# Fitting an antibody to a WGR domain, one side chain at a time

Just short of this target's C-terminus sits a proline, a rigid ring in a loop at the end of the chain. The target is a WGR domain-containing protein from a Candidatus Competibacteraceae bacterium, possibly just one domain of it, and the binder is an antibody Fv. All structures and binding outcomes here come from computation, and none has been measured.

Target sequence: MNQEVQPWVRLRWEKSTRHYEACLHPDLWGEWMLTVGWGRRGTRLGQMRDRPCASYAEGAARLAAVGKRRAQRGYRTVPGC

Starting design: VH: EVQLQQSGVELVRAGSSVKMSCKASGYIVNTYGMNWVKQRPGQGLEWIGYNFALVGLTTYNEKFKGKTTLTVDKSSNTAYMQLRSLTSEDSAVYFCARSLSNRNQGILAYWGQGTTLTVSS VL: DIQMTQIPSSLSASLGDRVSISCRASQDISNYLNWYQQKPDGTIKLLIYFASKLYSGVPSRFSGSGSGTDYSLTISNLEQEDIATYFCQQGLEYPLTFGGGTKLEIK

Antibody residues carry H: for the heavy chain or L: for the light chain, and are numbered sequentially along each chain. Unprefixed residues belong to the target. Besides Pro79 and its loop, the site includes an N-terminal stretch around Pro7, a strand from Val9 to Leu11, and a helix bearing Tyr56, Ala60, Leu63 and Ala64. A script picks the mutations, and each trial is compared with the working design, the best one so far.

## The heavy chain's first two loops

Q: Would H:L54I/H:T59F be predicted to bind better or worse than the starting design?

A: Worse. H:Ile54 still rests against Tyr56 and Ala60, as the leucine does, while H:Phe59 gives up the threonine's faint contact with Thr77. Elsewhere, H:Val55 loses Ala64 and L:Leu96 loses Pro79. The fit seems to shift, though either mutation could be responsible.

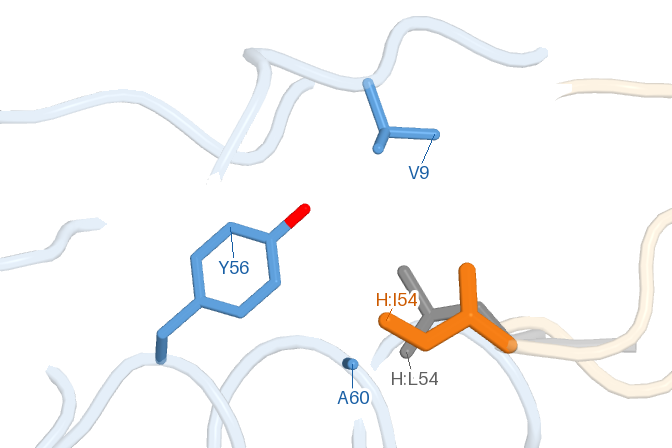
H:L54I beside Val9, Tyr56 and Ala60, with the old side chain gray, the new one orange and target residues blue. In every panel, a dashed line is a polar contact in that particular model; the discussion ignores those that don't recur across predictions.

Q: What does H:G26T do to the modelled interaction?

A: Nothing notable. H:Gly26, in CDR-H1, only grazes Glu4, and threonine makes no lasting contact. This position probably lies too far out to matter much.

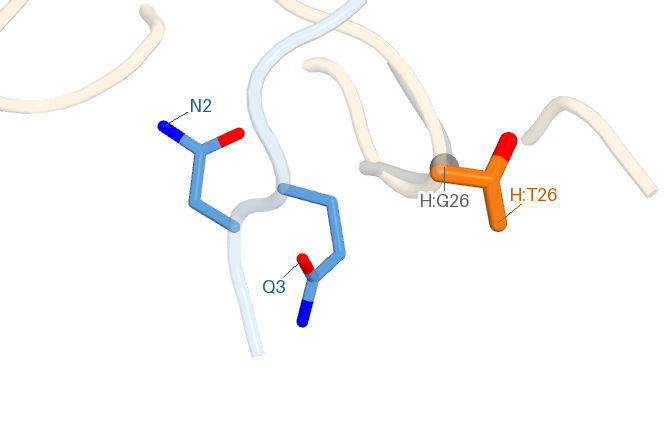
H:G26T near Asn2 and Gln3.

Q: What happens to predicted binding with H:L54N?

A: It weakens. The leucine in CDR-H2 lies against Tyr56 and Ala60, whereas asparagine just brushes them, and H:Val55 again loses Ala64. A polar amide is likely a poor substitute for a hydrocarbon that fits this patch of helix.

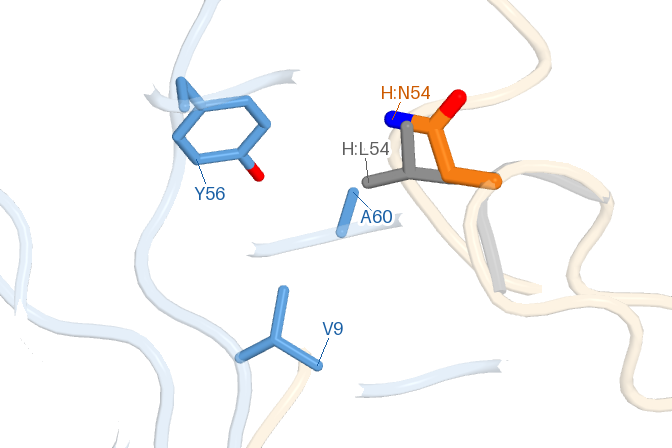
H:L54N with Val9, Tyr56 and Ala60.

Q: The claim is that H:L57V/L:E93Q is a better predicted binder than the working design. Agree or disagree?

A: Disagree; it comes out worse. H:Leu57 spans Leu11 and Thr77, and the shorter valine hardly reaches either. H:Val55 also slips off Ala64. Position L:93 skims Pro79 both before and after, so the lost reach is the likelier cause, although the pair cannot prove it.

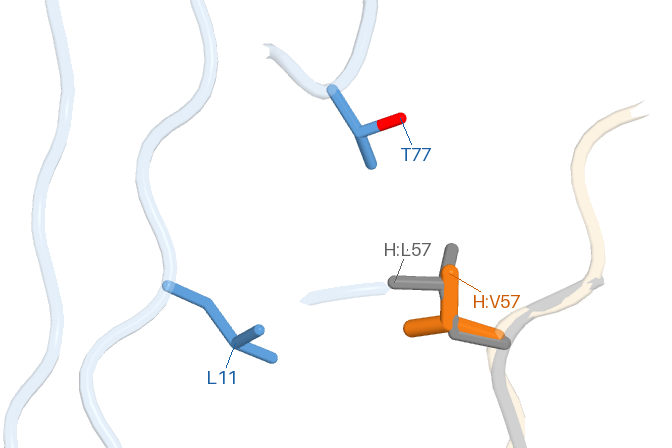
H:L57V with Leu11 and Thr77.

Q: Can H:L57T out-bind the working design in the model?

A: No, it falls short. Threonine keeps no stable hold on Leu11 or Thr77, and L:Leu96 loses Pro79. Valine and threonine are both short and branch close to the backbone, which suggests that bridging the strand and the C-terminal loop takes leucine's length. The starting design remains the working design.

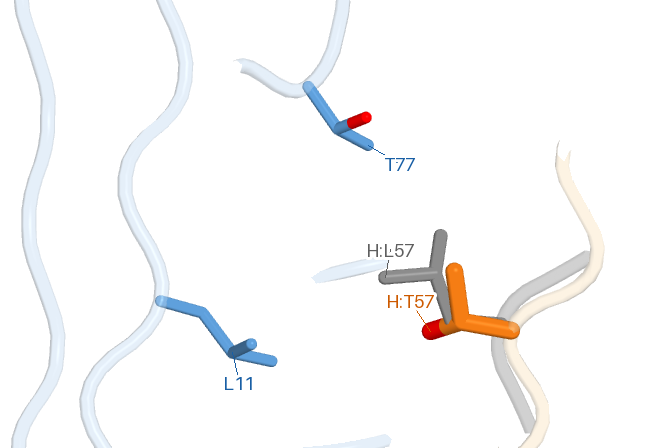
H:L57T with Leu11 and Thr77.

## CDR-L3 and the C-terminal loop

Q: Would L:G91S/L:Y94T be expected to bind better or worse than the working design?

A: Far worse. Beforehand, L:Tyr94 lies across Thr77, Val78 and Pro79, with L:Gly91 at the fringe of Pro79. The variant cannot be placed reliably on the target, so there are no new contacts to read. Losing the broad ring is a plausible cause, but the serine arrives with it.

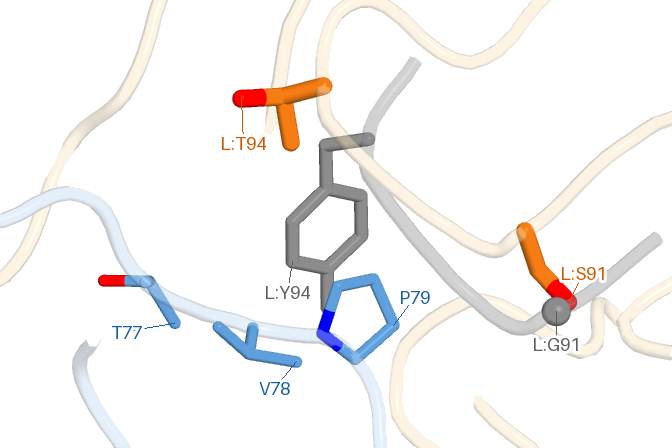
L:G91S/L:Y94T with Thr77, Val78 and Pro79.

Q: What does L:L96I do to the predicted interaction?

A: It loosens it. L:Leu96 sits against Pro79, and isoleucine has no consistent contact with the target. The two side chains are isomers, so shape may be involved, but one lost contact does not establish the cause.

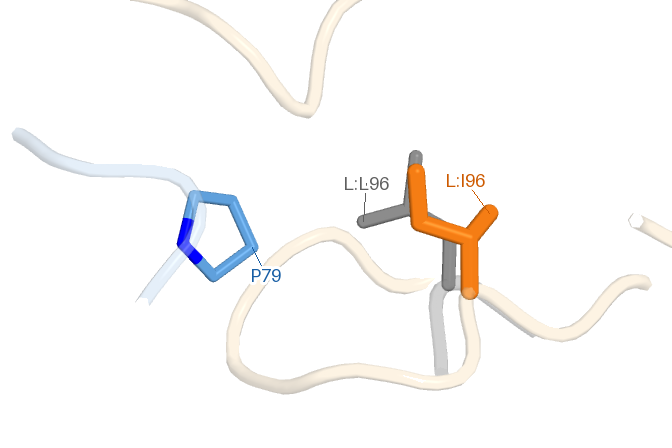
L:L96I beside Pro79.

Q: What happens to modelled binding with L:Y94I?

A: It gets much weaker. Once more the model finds no trustworthy arrangement, and now only the tyrosine has changed. Hydrophobicity alone appears insufficient. Aromatic rings pair well with proline, and a flat ring can probably cover Thr77 through Pro79 in a way that isoleucine cannot.

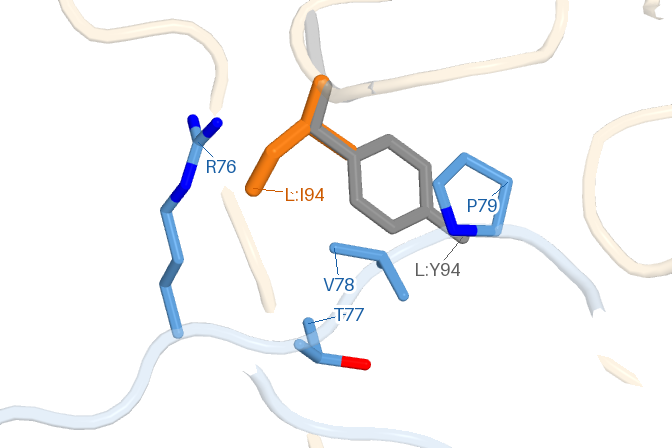
L:Y94I, laid onto the earlier design's pose, with Arg76, Thr77, Val78 and Pro79.

## From Pro7 along the strand to the tail

Q: H:Y32F is a better predicted binder than the working design: agree or disagree?

A: Disagree; it is about equal. Tyrosine and phenylalanine both nestle against Pro7, so the hydroxyl seems to add little here. The working design keeps its tyrosine.

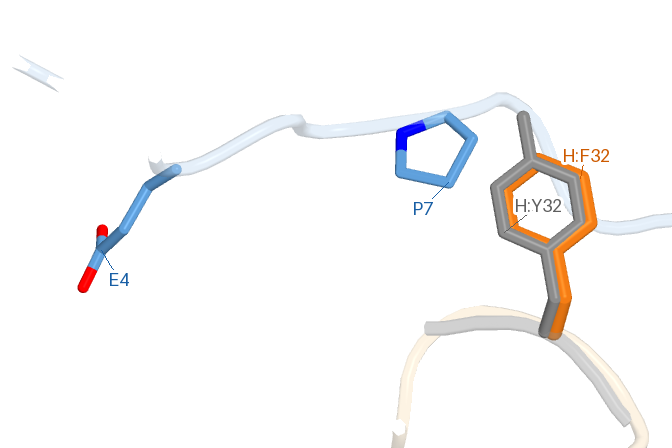
H:Y32F with Glu4 and Pro7.

Q: Can H:R103E out-bind the working design in the prediction?

A: Yes, it can. H:Arg103, in CDR-H3, presses against Arg10, putting positive charges close together. Glutamate keeps the packing and adds a backbone-to-backbone hydrogen bond with Cys81. No salt bridge appears, so relief of the repulsion is a reasonable reading, perhaps helped by the new bond. H:R103E joins the working design.

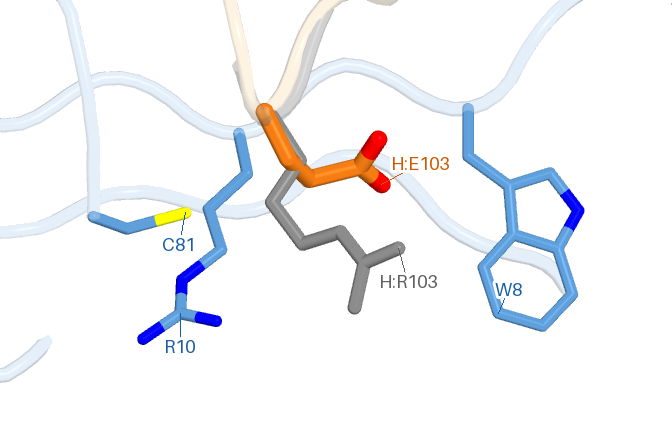
H:R103E with Trp8, Arg10 and Cys81.

Q: Would L:L92I/L:Y94M be predicted to bind better or worse than this new working design?

A: Worse. L:Met94 keeps Pro79 and gains a backbone hydrogen bond to Arg76, but gives up the tyrosine's packing with Thr77 and Val78. L:Ile92 still skims Pro79 and no longer brushes Val78. Further off, H:Leu57 loses Leu11, H:Glu103 loses its bond to Cys81, and L:Leu96 loses Pro79. Flexible methionine may replace only part of the ring's coverage, though L:L92I could share the blame.

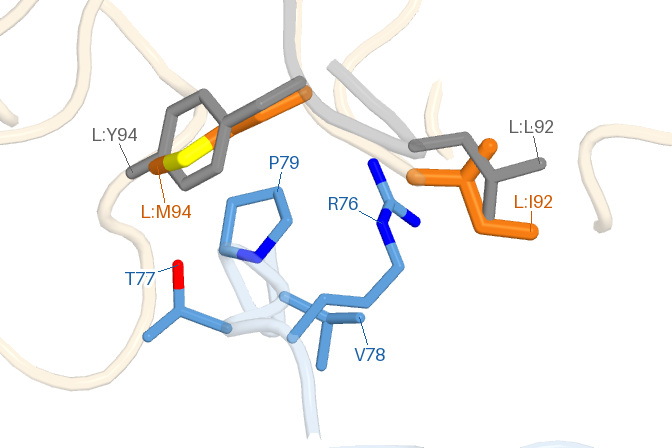
L:L92I/L:Y94M with Arg76, Thr77, Val78 and Pro79.

## The helix and the N-terminal stretch

Q: What does H:G56E do to the computed interaction?

A: It tightens it. H:Gly56 scarcely meets Ala64, while glutamate settles against it. Alanine offers no charge to pair with, so the gain probably comes from the carbon portion of the new side chain covering more of the helix. H:G56E is carried forward.

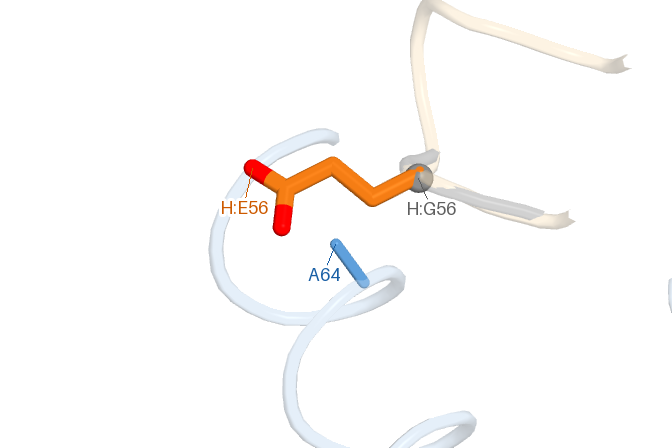
H:G56E beside Ala64.

Q: What happens to predicted binding with H:I28Y/H:T31H?

A: It is roughly unchanged. H:Ile28 leans on Val5, whereas tyrosine only glances off Glu4 and Val5. H:His31 keeps the threonine's contact with Pro7 and adds a hydrogen bond to the Val5 backbone, while H:Leu57 loses Thr77. Gains and losses may cancel, and neither mutation is kept.

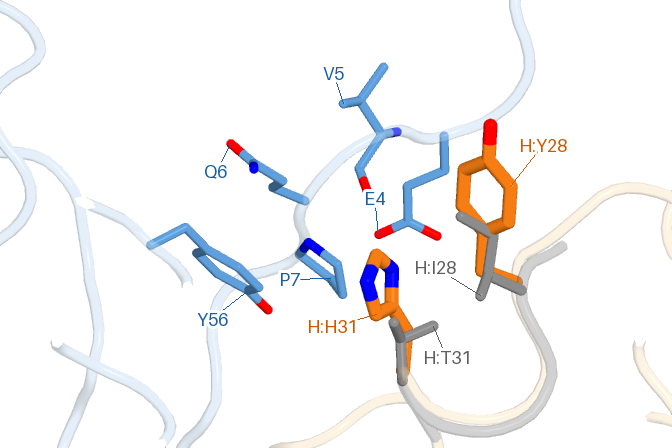
H:I28Y/H:T31H with Glu4, Val5, Gln6, Pro7 and Tyr56.

Q: The claim is that H:L54Y/H:N104R improves on the working design's predicted binding. Agree or disagree?

A: Disagree; the model has it binding worse. H:Tyr54 retains leucine's contacts with Tyr56 and Ala60. H:Arg104 trades asparagine's slight touch on Pro79 for packing against Cys81, and H:Asn102 picks up a backbone hydrogen bond with Arg10. These contacts do not explain the decline, and neither mutation can be singled out.

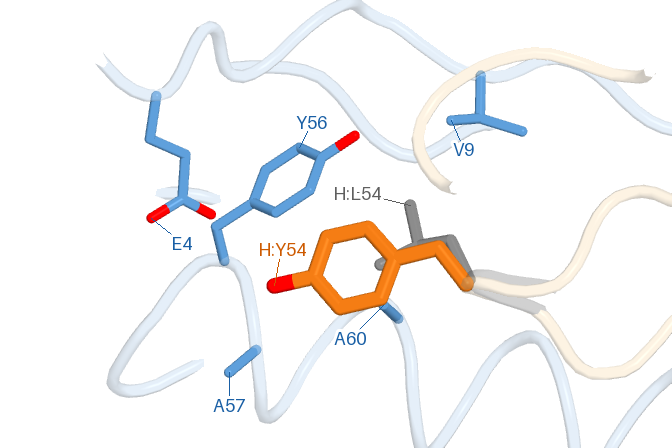
H:L54Y with Glu4, Val9, Tyr56, Ala57 and Ala60.

Q: Can H:T31M out-bind the working design in the model?

A: No, it ties. Methionine holds Pro7, as threonine does, and also reaches Tyr56, while H:Tyr27 gains contact with Gln3. Extra contact along this edge seems to bring little benefit, and the threonine stays.

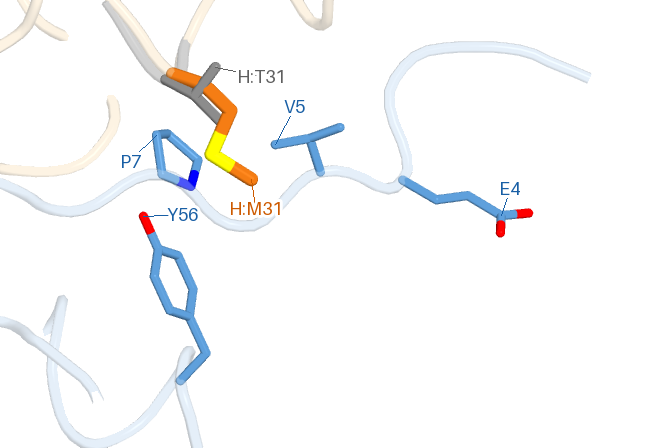
H:T31M with Glu4, Val5, Pro7 and Tyr56.

## Around Pro79

Q: Would H:Q105H/L:G91M be expected to bind better or worse than the working design?

A: Better. H:Gln105 lies against Pro79 and shares a backbone hydrogen bond with it. Histidine preserves both, adds packing with Leu11 and hydrogen-bonds to the Arg10 backbone. H:Asn102 also gains a backbone bond with Arg10. L:Met91 lightly touches Pro79 and Gly80, where glycine just grazes Pro79. A polar ring linking strand and loop is an appealing explanation, but neither mutation is tested alone. Both enter the working design.

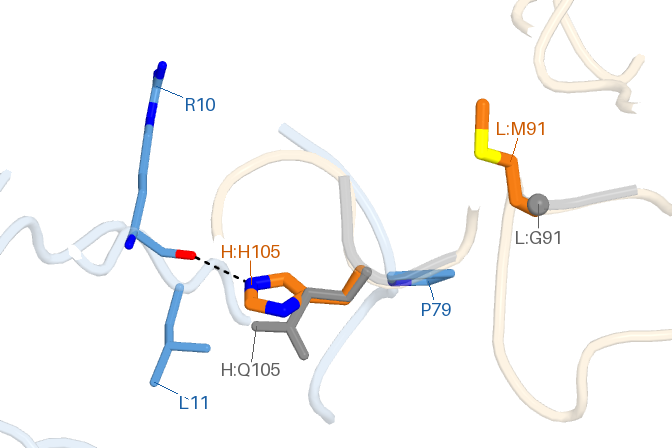
H:Q105H/L:G91M with Arg10, Leu11 and Pro79.

Q: What does L:L96G do to the modelled interaction?

A: Very little; it holds. Glycine gives up leucine's contact with Pro79, much as isoleucine does, yet without the penalty. That contact alone therefore cannot explain both results. Isoleucine's branching may fit awkwardly, or the mutations adopted since may make the leucine dispensable. The working design keeps L:Leu96.

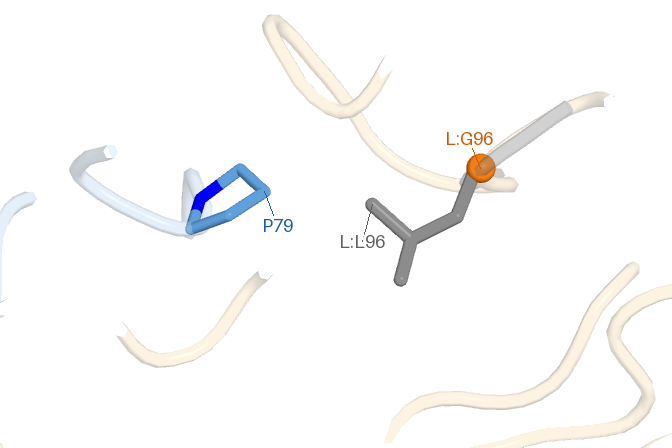
L:L96G beside Pro79.

## The whole interface

The best design carries H:G56E/H:R103E/H:Q105H/L:G91M. It is predicted to bind far better than the start, and its modelled interface is confident. It also shows hydrogen bonds from H:Thr59 to Thr77 and between the backbones of H:Gly106 and Pro79.

Final design: VH: EVQLQQSGVELVRAGSSVKMSCKASGYIVNTYGMNWVKQRPGQGLEWIGYNFALVELTTYNEKFKGKTTLTVDKSSNTAYMQLRSLTSEDSAVYFCARSLSNENHGILAYWGQGTTLTVSS VL: DIQMTQIPSSLSASLGDRVSISCRASQDISNYLNWYQQKPDGTIKLLIYFASKLYSGVPSRFSGSGSGTDYSLTISNLEQEDIATYFCQQMLEYPLTFGGGTKLEIK

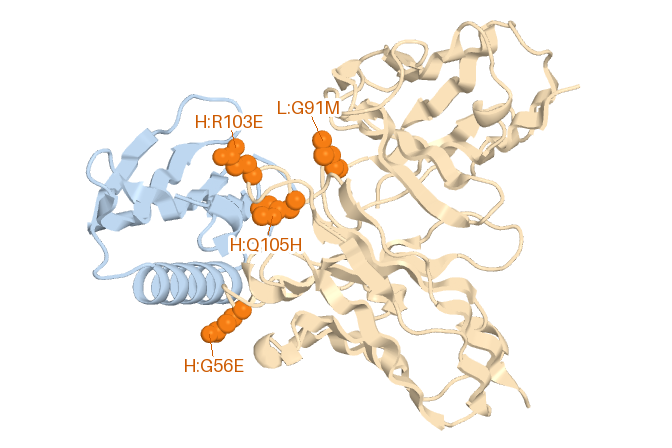
The final complex, with the target pale blue, the binder pale orange and side chains that differ from the start as orange spheres.

## What this target wants

Above all, the predictions favor a broad aromatic side chain over Thr77, Val78 and Pro79. L:Tyr94 supplies it, and every variant that replaces it fares worse, drastically so with threonine or isoleucine.

Along the strand, they favor glutamate over arginine at H:103, avoiding a positive charge beside Arg10. H:Asn102 and H:His105 hydrogen-bond to the target's backbone here, with the histidine also reaching Pro79, though its predicted benefit is known only in company with L:Met91.

On the helix and around Leu11, they favor well-fitted packing: leucine at H:54, leucine's reach at H:57, and glutamate in place of glycine at H:56, against Ala64. H:Phe52 and H:Val55 complete this nonpolar patch but are never varied. The CDR-H1 edge is more forgiving, with no predicted gain from any mutation tried there.

The changes to avoid, by these predictions, are removing the ring at L:94, shortening H:57, putting asparagine at H:54 and putting isoleucine at L:96.